Target, C6 domain-containing protein: MSTLILLLSFLVYSVNTLPPKGCTSCLMVPVERHPHSGGFEVQKVIDAKGCFTQRLKCRGNKPNADTFVQFNQGSSGFLAHGEQEVKLECTNDGQWQFAHSGSESITVESMACLST

Starting nanobody (VHH), numbered sequentially along the chain: EVQLVESGGGLVQPGGSLRLSCAASGFTSGIIRMAWYRQAPGKGRELVAGIIRSVIYLYADSVKGRFTISRDNAKNTLYLQMNSLRPEDTAVYYCAAGEISPSSGEFRQHWGQGTLVTVSS

Structure prediction before any mutation:
Amino acid sequence: MSTLILLLSFLVYSVNTLPPKGCTSCLMVPVERHPHSGGFEVQKVIDAKGCFTQRLKCRGNKPNADTFVQFNQGSSGFLAHGEQEVKLECTNDGQWQFAHSGSESITVESMACLST
Amino acid sequence: EVQLVESGGGLVQPGGSLRLSCAASGFTSGIIRMAWYRQAPGKGRELVAGIIRSVIYLYADSVKGRFTISRDNAKNTLYLQMNSLRPEDTAVYYCAAGEISPSSGEFRQHWGQGTLVTVSS
């Protein structure tokens, strides 16, 4: 008779812990390949807030090459002298965003890594 | 004031050719990227061809071997030679040009108003 009561208390605790929604719903942003693509690596990890992040490391094809990371088929992007890394954050609305110091956030739907 | 002015659009039969031009003016820093985009009815805008740093050339798979992008740096003018045109090439074609923010490396893309290309018998 007494052992059935302990099993019911475990079931009640399970219902009270629903996962956060939105910022864990993003699918990987595709990285487009081009003849001038640099070497790139892509990772998806969970940040300290429990939200998805996606990182793209973009390397040049030769020493001291410039790299271009394009967002959204070139609607925006960044030039660096040498390799660069960009980090996208999944929002509560399920969108990948790129933010950097002093600029507006960019909603990212695709990326490319290009090298001179 | 930055301006991009497209020209050369029109009606052409399948298999025909057109040459688009885009004159760029009003840029205060160097233009590092120029490109053609197109938007067909009911579709999103897509990259057709681009030039970055005069050495990186980009082409959509659907236009490779038929379209040629080129740039006259002295005139800041971008061209798109379109050969062997097909009905699916029908779209508004947009010129875009990017300059670099010296402080962040961010390029800022400016858009033209578009020129219509219709490929139809």

All structures and binding outcomes described here were computed, and none was measured.

Relative to the starting design, p.Arg33Ala with p.Ile100Leu was predicted to strongly disfavor complex formation. Binder Arg33, in CDR1, had hydrogen-bonded to target Gln70 and rested on Gly74, while binder Ile100, in CDR3, had lain against target Leu79. The variant could not be placed reliably on the target. Alanine lacks arginine's reach and side-chain hydrogen bonds, a plausible cost, but the changes were not separated. The starting design remained the current lead.

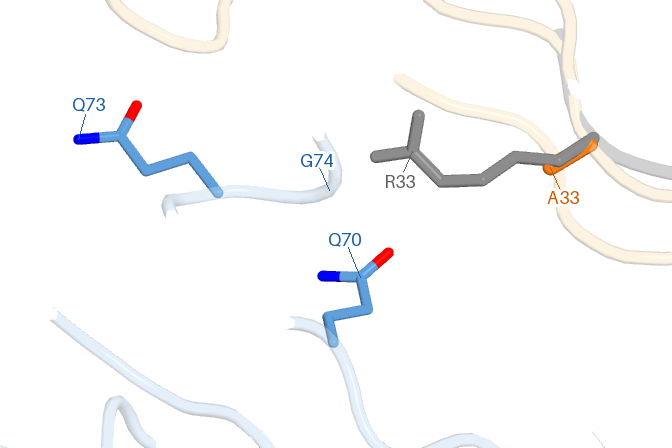
Close-up of p.Arg33Ala laid onto the earlier pose, with the old side chain gray, the new one orange and target Gln70, Gln73 and Gly74 blue. Each close-up shows one of several predicted models, with close polar atoms joined by dashes; a bond that most other predictions lack is treated as absent in the text.

What p.Ile56Phe with p.Ser104Asp did to predicted binding was weaken it greatly. Binder Ile56, in CDR2, had nestled among target His36, Leu114, Ser115 and Thr116, whereas binder Ser104 had only grazed target Phe78. No dependable binding mode emerged, so crowding by the ring and an unwelcome negative charge both remained possible causes.

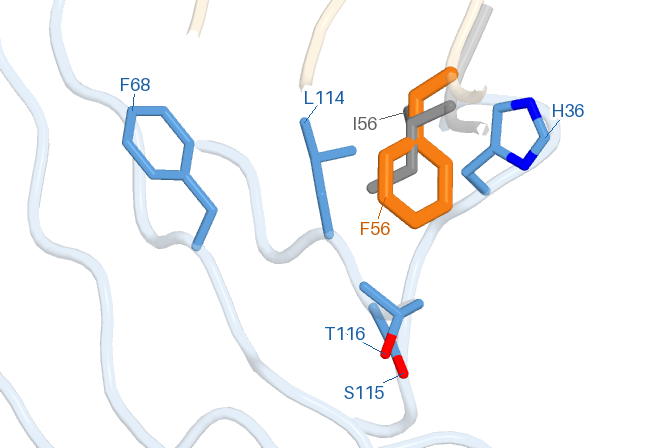
The p.Ile56Phe change beside target His36, Phe68 and Leu114 to Thr116.

The variant with p.Arg33Ala and p.Ile100Val was computed to bind far more weakly than the current lead. It removed the arginine that reached target Gln70 and shortened the side chain beside target Leu79, and its placement was uncertain. Similar results with leucine and valine at binder position 100 cast suspicion on the shared alanine.

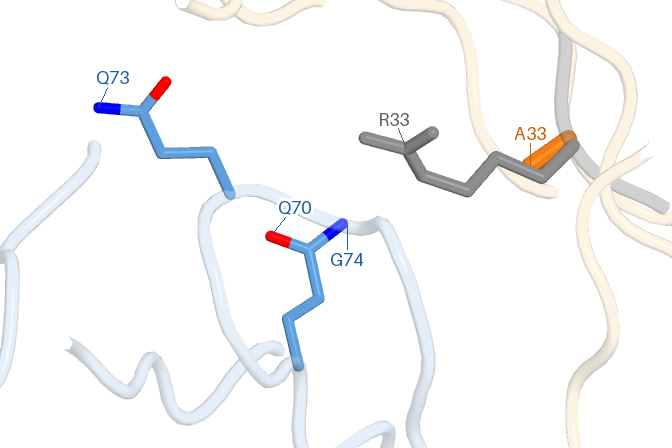
The p.Arg33Ala change near target Gln70, Gln73 and Gly74.

With p.Ile100Ser and p.Gly105Tyr engineered into the binder, the target was predicted to find it an essentially unchanged partner. Binder Ser100 let go of target Leu79. Binder Tyr105 kept glycine's backbone hydrogen bond to Leu79 and added packing against that residue and target His81, while binder Ile56 picked up target Phe68. Gains and losses may have cancelled, and neither change was kept.

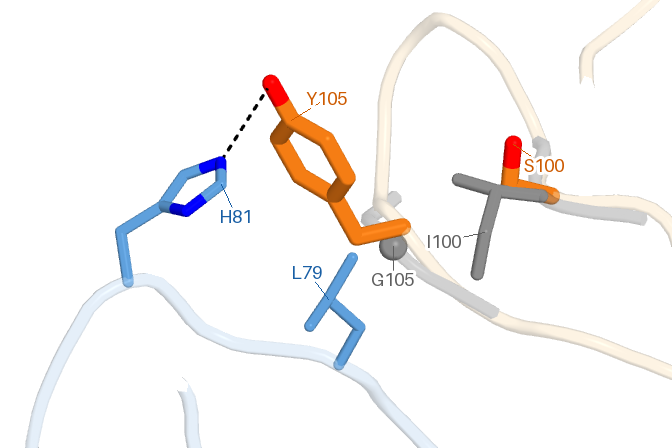
The p.Gly105Tyr and p.Ile100Ser changes with target Leu79 and His81.

As for p.Phe107Trp, this variant was modelled to bind the target more tightly. Binder Phe107 had lain over target Ser76 and Gly77, pairing backbones with the latter. Tryptophan preserved this, spread onto target Phe68, Gln70 and Phe78, and hydrogen-bonded to the Gly74 backbone. Its larger ring and NH donor apparently outweighed the contacts lost between binder Val55 and target Thr116 and between binder Ile56 and target Ser115. This variant became the current lead.

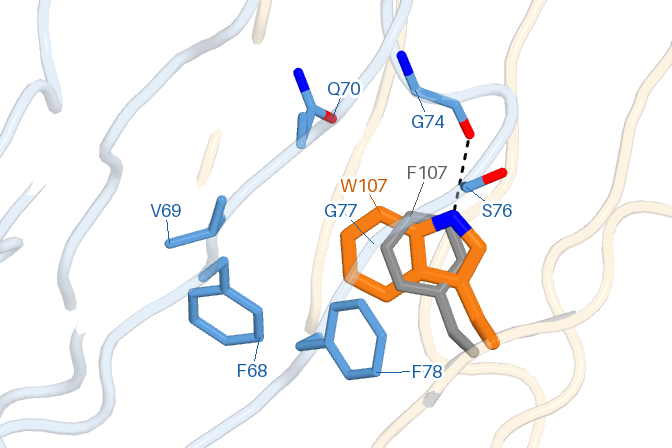
The p.Phe107Trp change among target Phe68, Gln70, Gly74 and Ser76 to Phe78.

Once p.Arg33Leu, p.Leu58Ile, p.Gly98Ala and p.Trp107Phe were combined, binding was expected to decrease sharply relative to the current lead. The variant gave up the polar side chain facing target Gln70 along with tryptophan's broad footprint. Binder Leu58 had touched target His34 and Leu114, and binder Gly98 had no consistent partner. Without a trustworthy complex, the loss could not be apportioned.

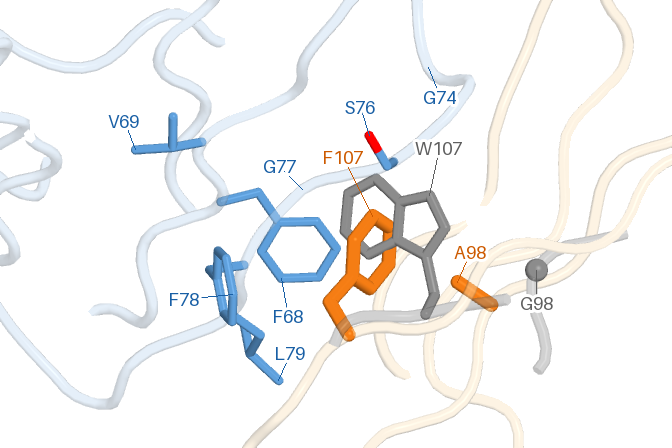
The p.Trp107Phe and p.Gly98Ala changes with target Phe68, Gly74 and Ser76 to Leu79.

Relative to the current lead, p.Arg33Ala with p.Trp107Phe was predicted to disfavor complex formation heavily. This variant amounted to the starting design with only Ala33 substituted, yet it lacked that design's well-defined placement. In this setting, the binder therefore seemed to depend on Arg33, which in the current lead hydrogen-bonded to target Gln70 and the Gln73 backbone.

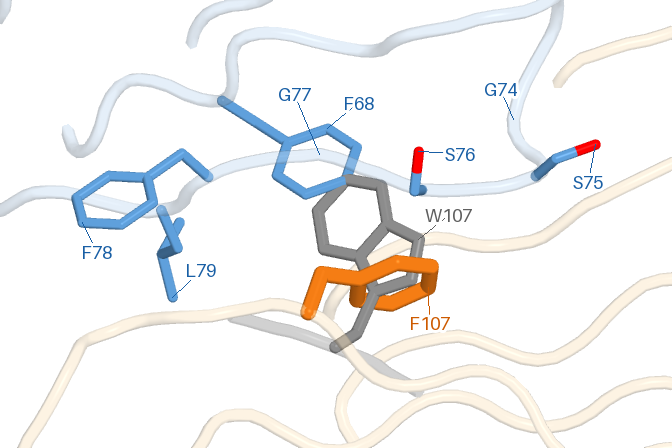
The p.Trp107Phe change beside target Phe68 and Gly74 to Leu79.

What p.Ser104Arg did to computed binding was leave it about as it was. Binder Ser104 had skimmed target Phe78 and Leu79, and the longer arginine reached target His100. That peripheral contact may have been too small to repay the ordering of a flexible side chain. Serine stayed.

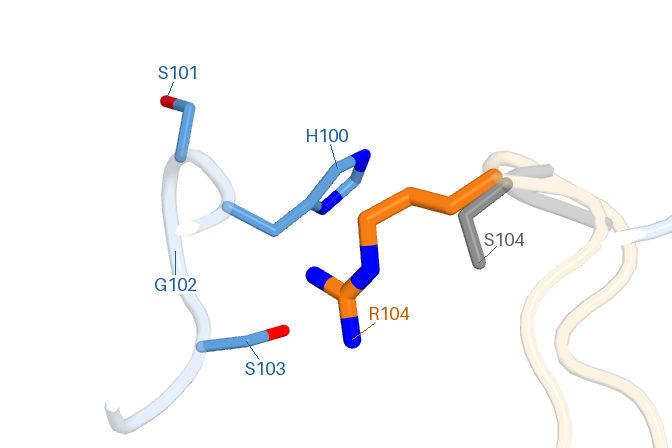
The p.Ser104Arg change near target His100 to Ser103.

The variant with p.Arg33Tyr and p.Ser104Ala was predicted to bind much more weakly than the current lead. It found no convincing position on the target. Binder position 104 made little contact and had just tolerated arginine, so the likelier cause was a rigid tyrosine failing to reproduce Arg33's hydrogen bonds to target Gln70 and Gln73.

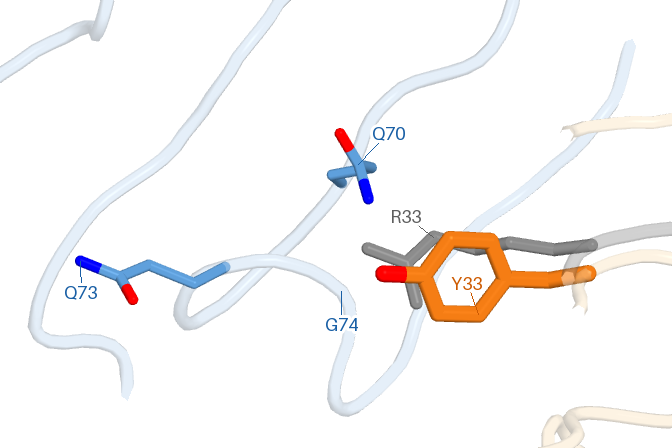
The p.Arg33Tyr change with target Gln70, Gln73 and Gly74.

With p.Glu106Met built in, the target was expected to find the binder much the same partner. Glutamate and methionine both leaned on target Phe78, suggesting that the negative charge was dispensable and that a flexible hydrophobic chain added little. The change was not carried forward.

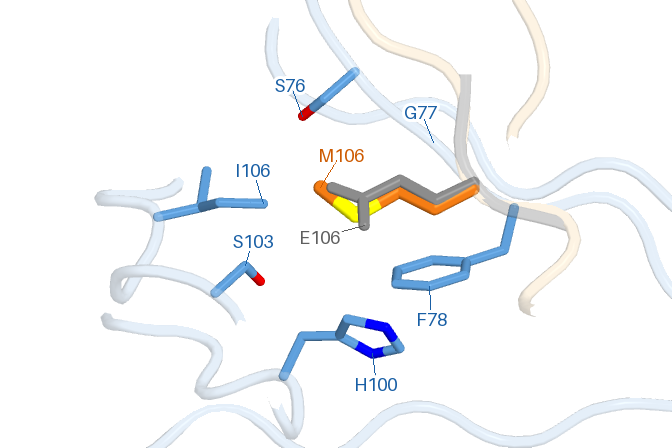
The p.Glu106Met change beside target Ser76, Phe78, His100 and Ile106.

As for p.Arg53Asn, p.Tyr57His, p.Gly105Val and p.Glu106Leu together, the variant was modelled to bind more loosely. Binder Asn53 stayed against target Phe68 but lost arginine's salt bridge to Asp66, and binder position 57 still only brushed target His36. Binder Val105 added contact with target Phe78, as did binder Leu106 with target Gly77 and binder Ile52 with target Gln70. Binder Ile56 traded target Leu114 for Ser115. The missing salt bridge may have contributed, but no change was isolated.

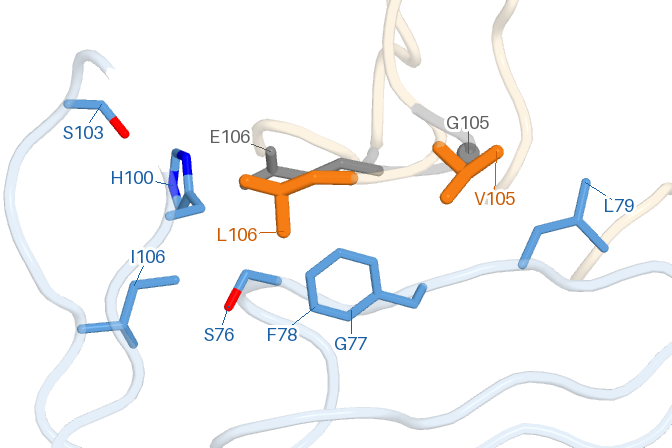
The p.Glu106Leu and p.Gly105Val changes along target Ser76 to Leu79.

Once p.Ser104Ile was introduced, binding was expected to stay roughly level with the current lead. Like arginine before it, isoleucine reached target His100. Neither a charged nor a hydrophobic side chain appeared to profit from that contact, and serine was again retained.

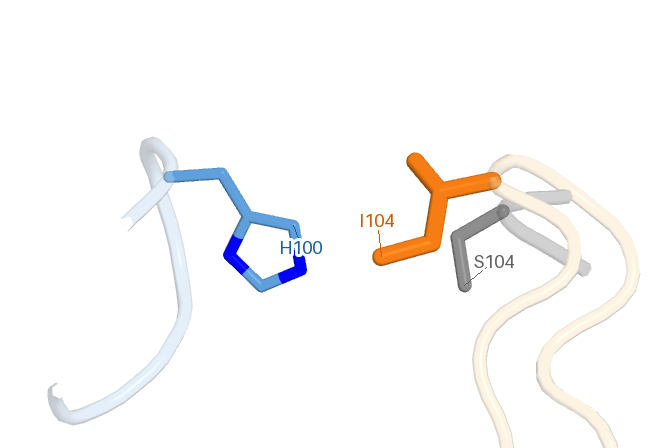
The p.Ser104Ile change next to target His100.

Relative to the current lead, p.Tyr57Ile with p.Glu106Phe was predicted to favor complex formation. Binder Ile57, like the tyrosine, hardly met target His36. Binder Phe106 kept glutamate's contact with target Phe78 and extended to target Ser76, His100 and Ile106. A flat ring plausibly filled this partly aromatic, partly aliphatic patch better than methionine had, although a contribution from Ile57 could not be excluded. Both changes entered the current lead.

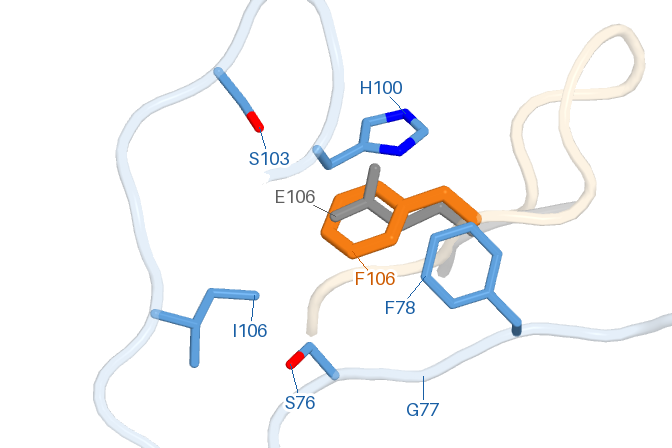
The p.Glu106Phe change among target Ser76, Phe78, His100 and Ile106.

What p.Phe106Glu with p.Trp107Phe did to modelled binding was weaken it severely. Binder Glu106 still touched target Phe78 and hydrogen-bonded to His100 and Ser103, but gave up the ring's wider packing. Binder Phe107 kept its backbone bond to target Gly77 and met Phe68, while losing Gln70 and Phe78. Binder Ile32, Arg53 and Gln109 also shed contacts. The new hydrogen bonds seemed a poor exchange for buried aromatic surface.

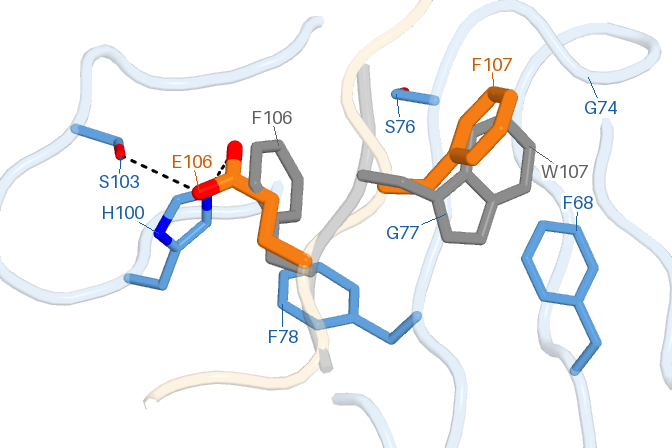
The p.Trp107Phe and p.Phe106Glu changes with target Phe68, Phe78, His100 and Ser103.

The variant with p.Arg33Ser and p.Gln109Asn was computed to bind more tightly than the current lead. Binder Ser33 made no lasting contact, surrendering arginine's hydrogen bonds to target Gln70, Gln73 and Gly74. Binder Asn109 kept the backbone pairing and packing with target Ser75 but left Gly74, and framework Tyr37 of the binder gained a hydrogen bond to the Ser75 backbone. These contacts did not fully explain the gain, given the earlier Arg33 replacements. Perhaps the remodelled CDR3 had made arginine dispensable, or the two smaller residues let the surfaces settle together. Both were carried forward.

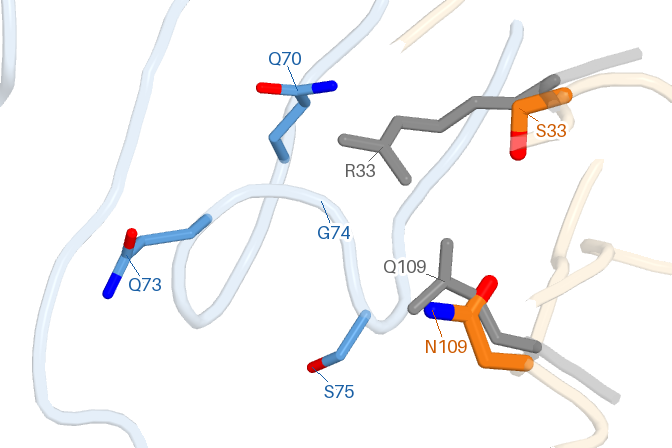
The p.Gln109Asn and p.Arg33Ser changes near target Gln70 and Gln73 to Ser75.

With p.Ile32Val, p.Leu58Ile, p.Phe106Asp and p.Arg108Asn engineered in, the target was predicted to find the binder a far looser partner. Binder Val32 still met target Phe68, and binder Ile58 held target His34 while adding Leu114. The losses lay in CDR3, where Asp106 retained only target Phe78 and Asn108 had just a glancing contact with target Ser76, on which arginine had rested. A short, charged residue in the ring's place was a likely, though unisolated, cause.

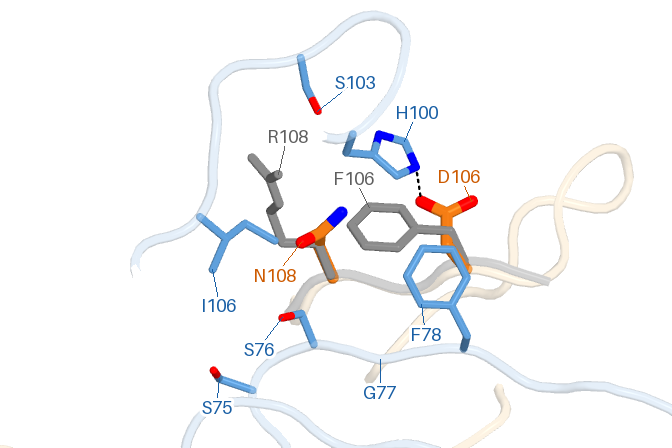
The p.Phe106Asp and p.Arg108Asn changes beside target Ser75 to Phe78, His100 and Ile106.

As for p.Ile52Leu, p.Arg53Ala, p.Ser104Thr and p.Trp107Phe, the combined variant was modelled to bind more tightly. Binder Leu52 and Ala53 both remained against target Phe68, though the salt bridge to Asp66 disappeared, and binder Thr104 stayed at the margin. Binder Phe107 held target Ser76 to Phe78 and the Gly77 backbone bond, but lacked tryptophan's contacts with target Phe68, Gln70 and Gly74. The contacts did not explain the improvement, but neither the salt bridge nor tryptophan appeared essential here. This variant became the current lead.

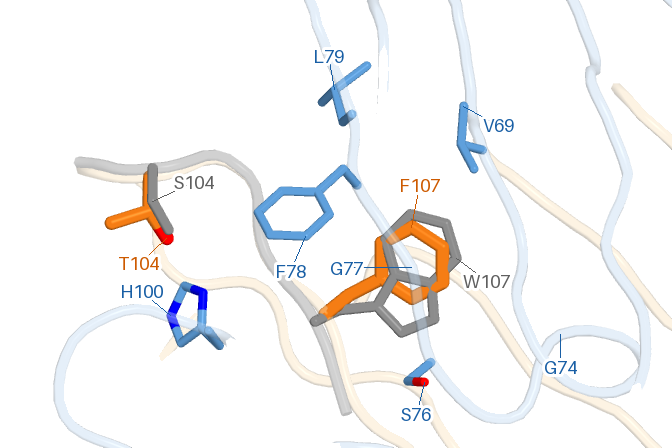
The p.Trp107Phe and p.Ser104Thr changes with target Ser76 to Leu79 and His100.

Once p.Leu52Arg, p.Ala53Tyr, p.Thr104Val and p.Phe106Ile were made, binding was expected to fall far below that of the current lead. Binder Arg52 added hydrogen bonds to target Gln70 and Gln73, binder Tyr53 reached target Thr67, Leu79 and Thr116, and binder Val104 met target His100. The binder's new Ile106 kept target Phe78 and His100 and gained Phe98, but lost target Ser76 and Ile106. Binder Phe107 also slipped off target Phe78, and binder Ile56 off target Phe68. Disturbed packing and the cost of burying arginine may have outweighed the additions.

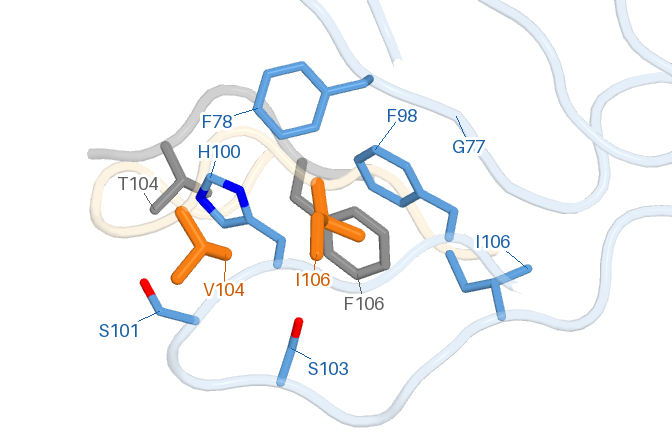
The p.Phe106Ile and p.Thr104Val changes near target Phe78, Phe98, His100 and Ile106.

Relative to the current lead, p.Phe106Gln with p.Phe107Trp was predicted to disfavor complex formation. Binder Trp107 recovered target Phe68, Gln70 and the Gly74 hydrogen bond, but binder Gln106 touched only target Phe78. Elsewhere, binder Ile56 gained target Leu114, and binder Tyr37 lost its packing against target Gln73. Since tryptophan had helped earlier, removing the ring at position 106 was the more probable cause. Neither change was kept.

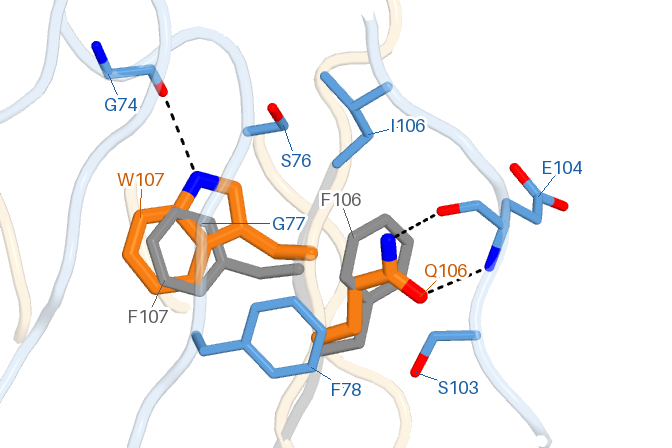
The p.Phe107Trp and p.Phe106Gln changes beside target Gly74, Ser76 to Phe78 and Ile106.

The best design overall carried p.Arg33Ser, p.Ile52Leu, p.Arg53Ala, p.Tyr57Ile, p.Ser104Thr, p.Glu106Phe and p.Gln109Asn, with position 107 back at phenylalanine. It had a confidently modelled interface and was predicted to bind far better than the starting design.

Final nanobody: EVQLVESGGGLVQPGGSLRLSCAASGFTSGIISMAWYRQAPGKGRELVAGILASVIILYADSVKGRFTISRDNAKNTLYLQMNSLRPEDTAVYYCAAGEISPSTGFFRNHWGQGTLVTVSS

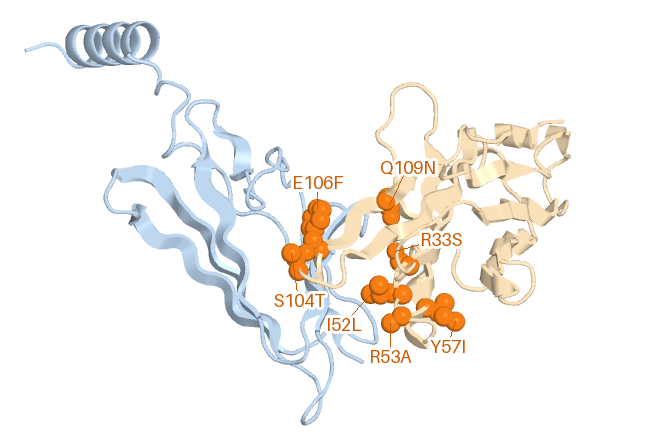
The whole final complex, with the target pale blue, the binder pale orange and side chains that differ from the start as orange spheres.

Taken together, the predictions favored a CDR3 running along the target strand from Ser75 to Leu79, with binder positions 105, 107 and 109 pairing backbones with target Leu79, Gly77 and Ser75, respectively. The clearest side-chain preference was for phenylalanine at binder position 106, against target Ser76, Phe78, His100 and Ile106. Binder position 107 worked with either aromatic residue tried: tryptophan was better as a single change, but phenylalanine served in the best design. Around this core, the favored binder covered target Phe68 with aliphatic residues at positions 32, 52, 53 and 56. Its Leu58 met target His34, its Ile100 met target Leu79, and its framework Tyr37 and Leu47 hydrogen-bonded to target Gln73. Binder position 104 accepted varied side chains with little effect.

The predictions argued against replacing binder Phe106 with acidic, amide or branched aliphatic residues, although each was tested alongside other changes. They also disfavored binder Phe56 paired with Asp104. Removing binder Arg33 was risky, succeeding only as serine together with Asn109, after Phe106 was in place. Extra hydrogen bonds and salt bridges were an unreliable guide to predicted affinity, particularly when they came at the expense of aromatic packing around target Phe78.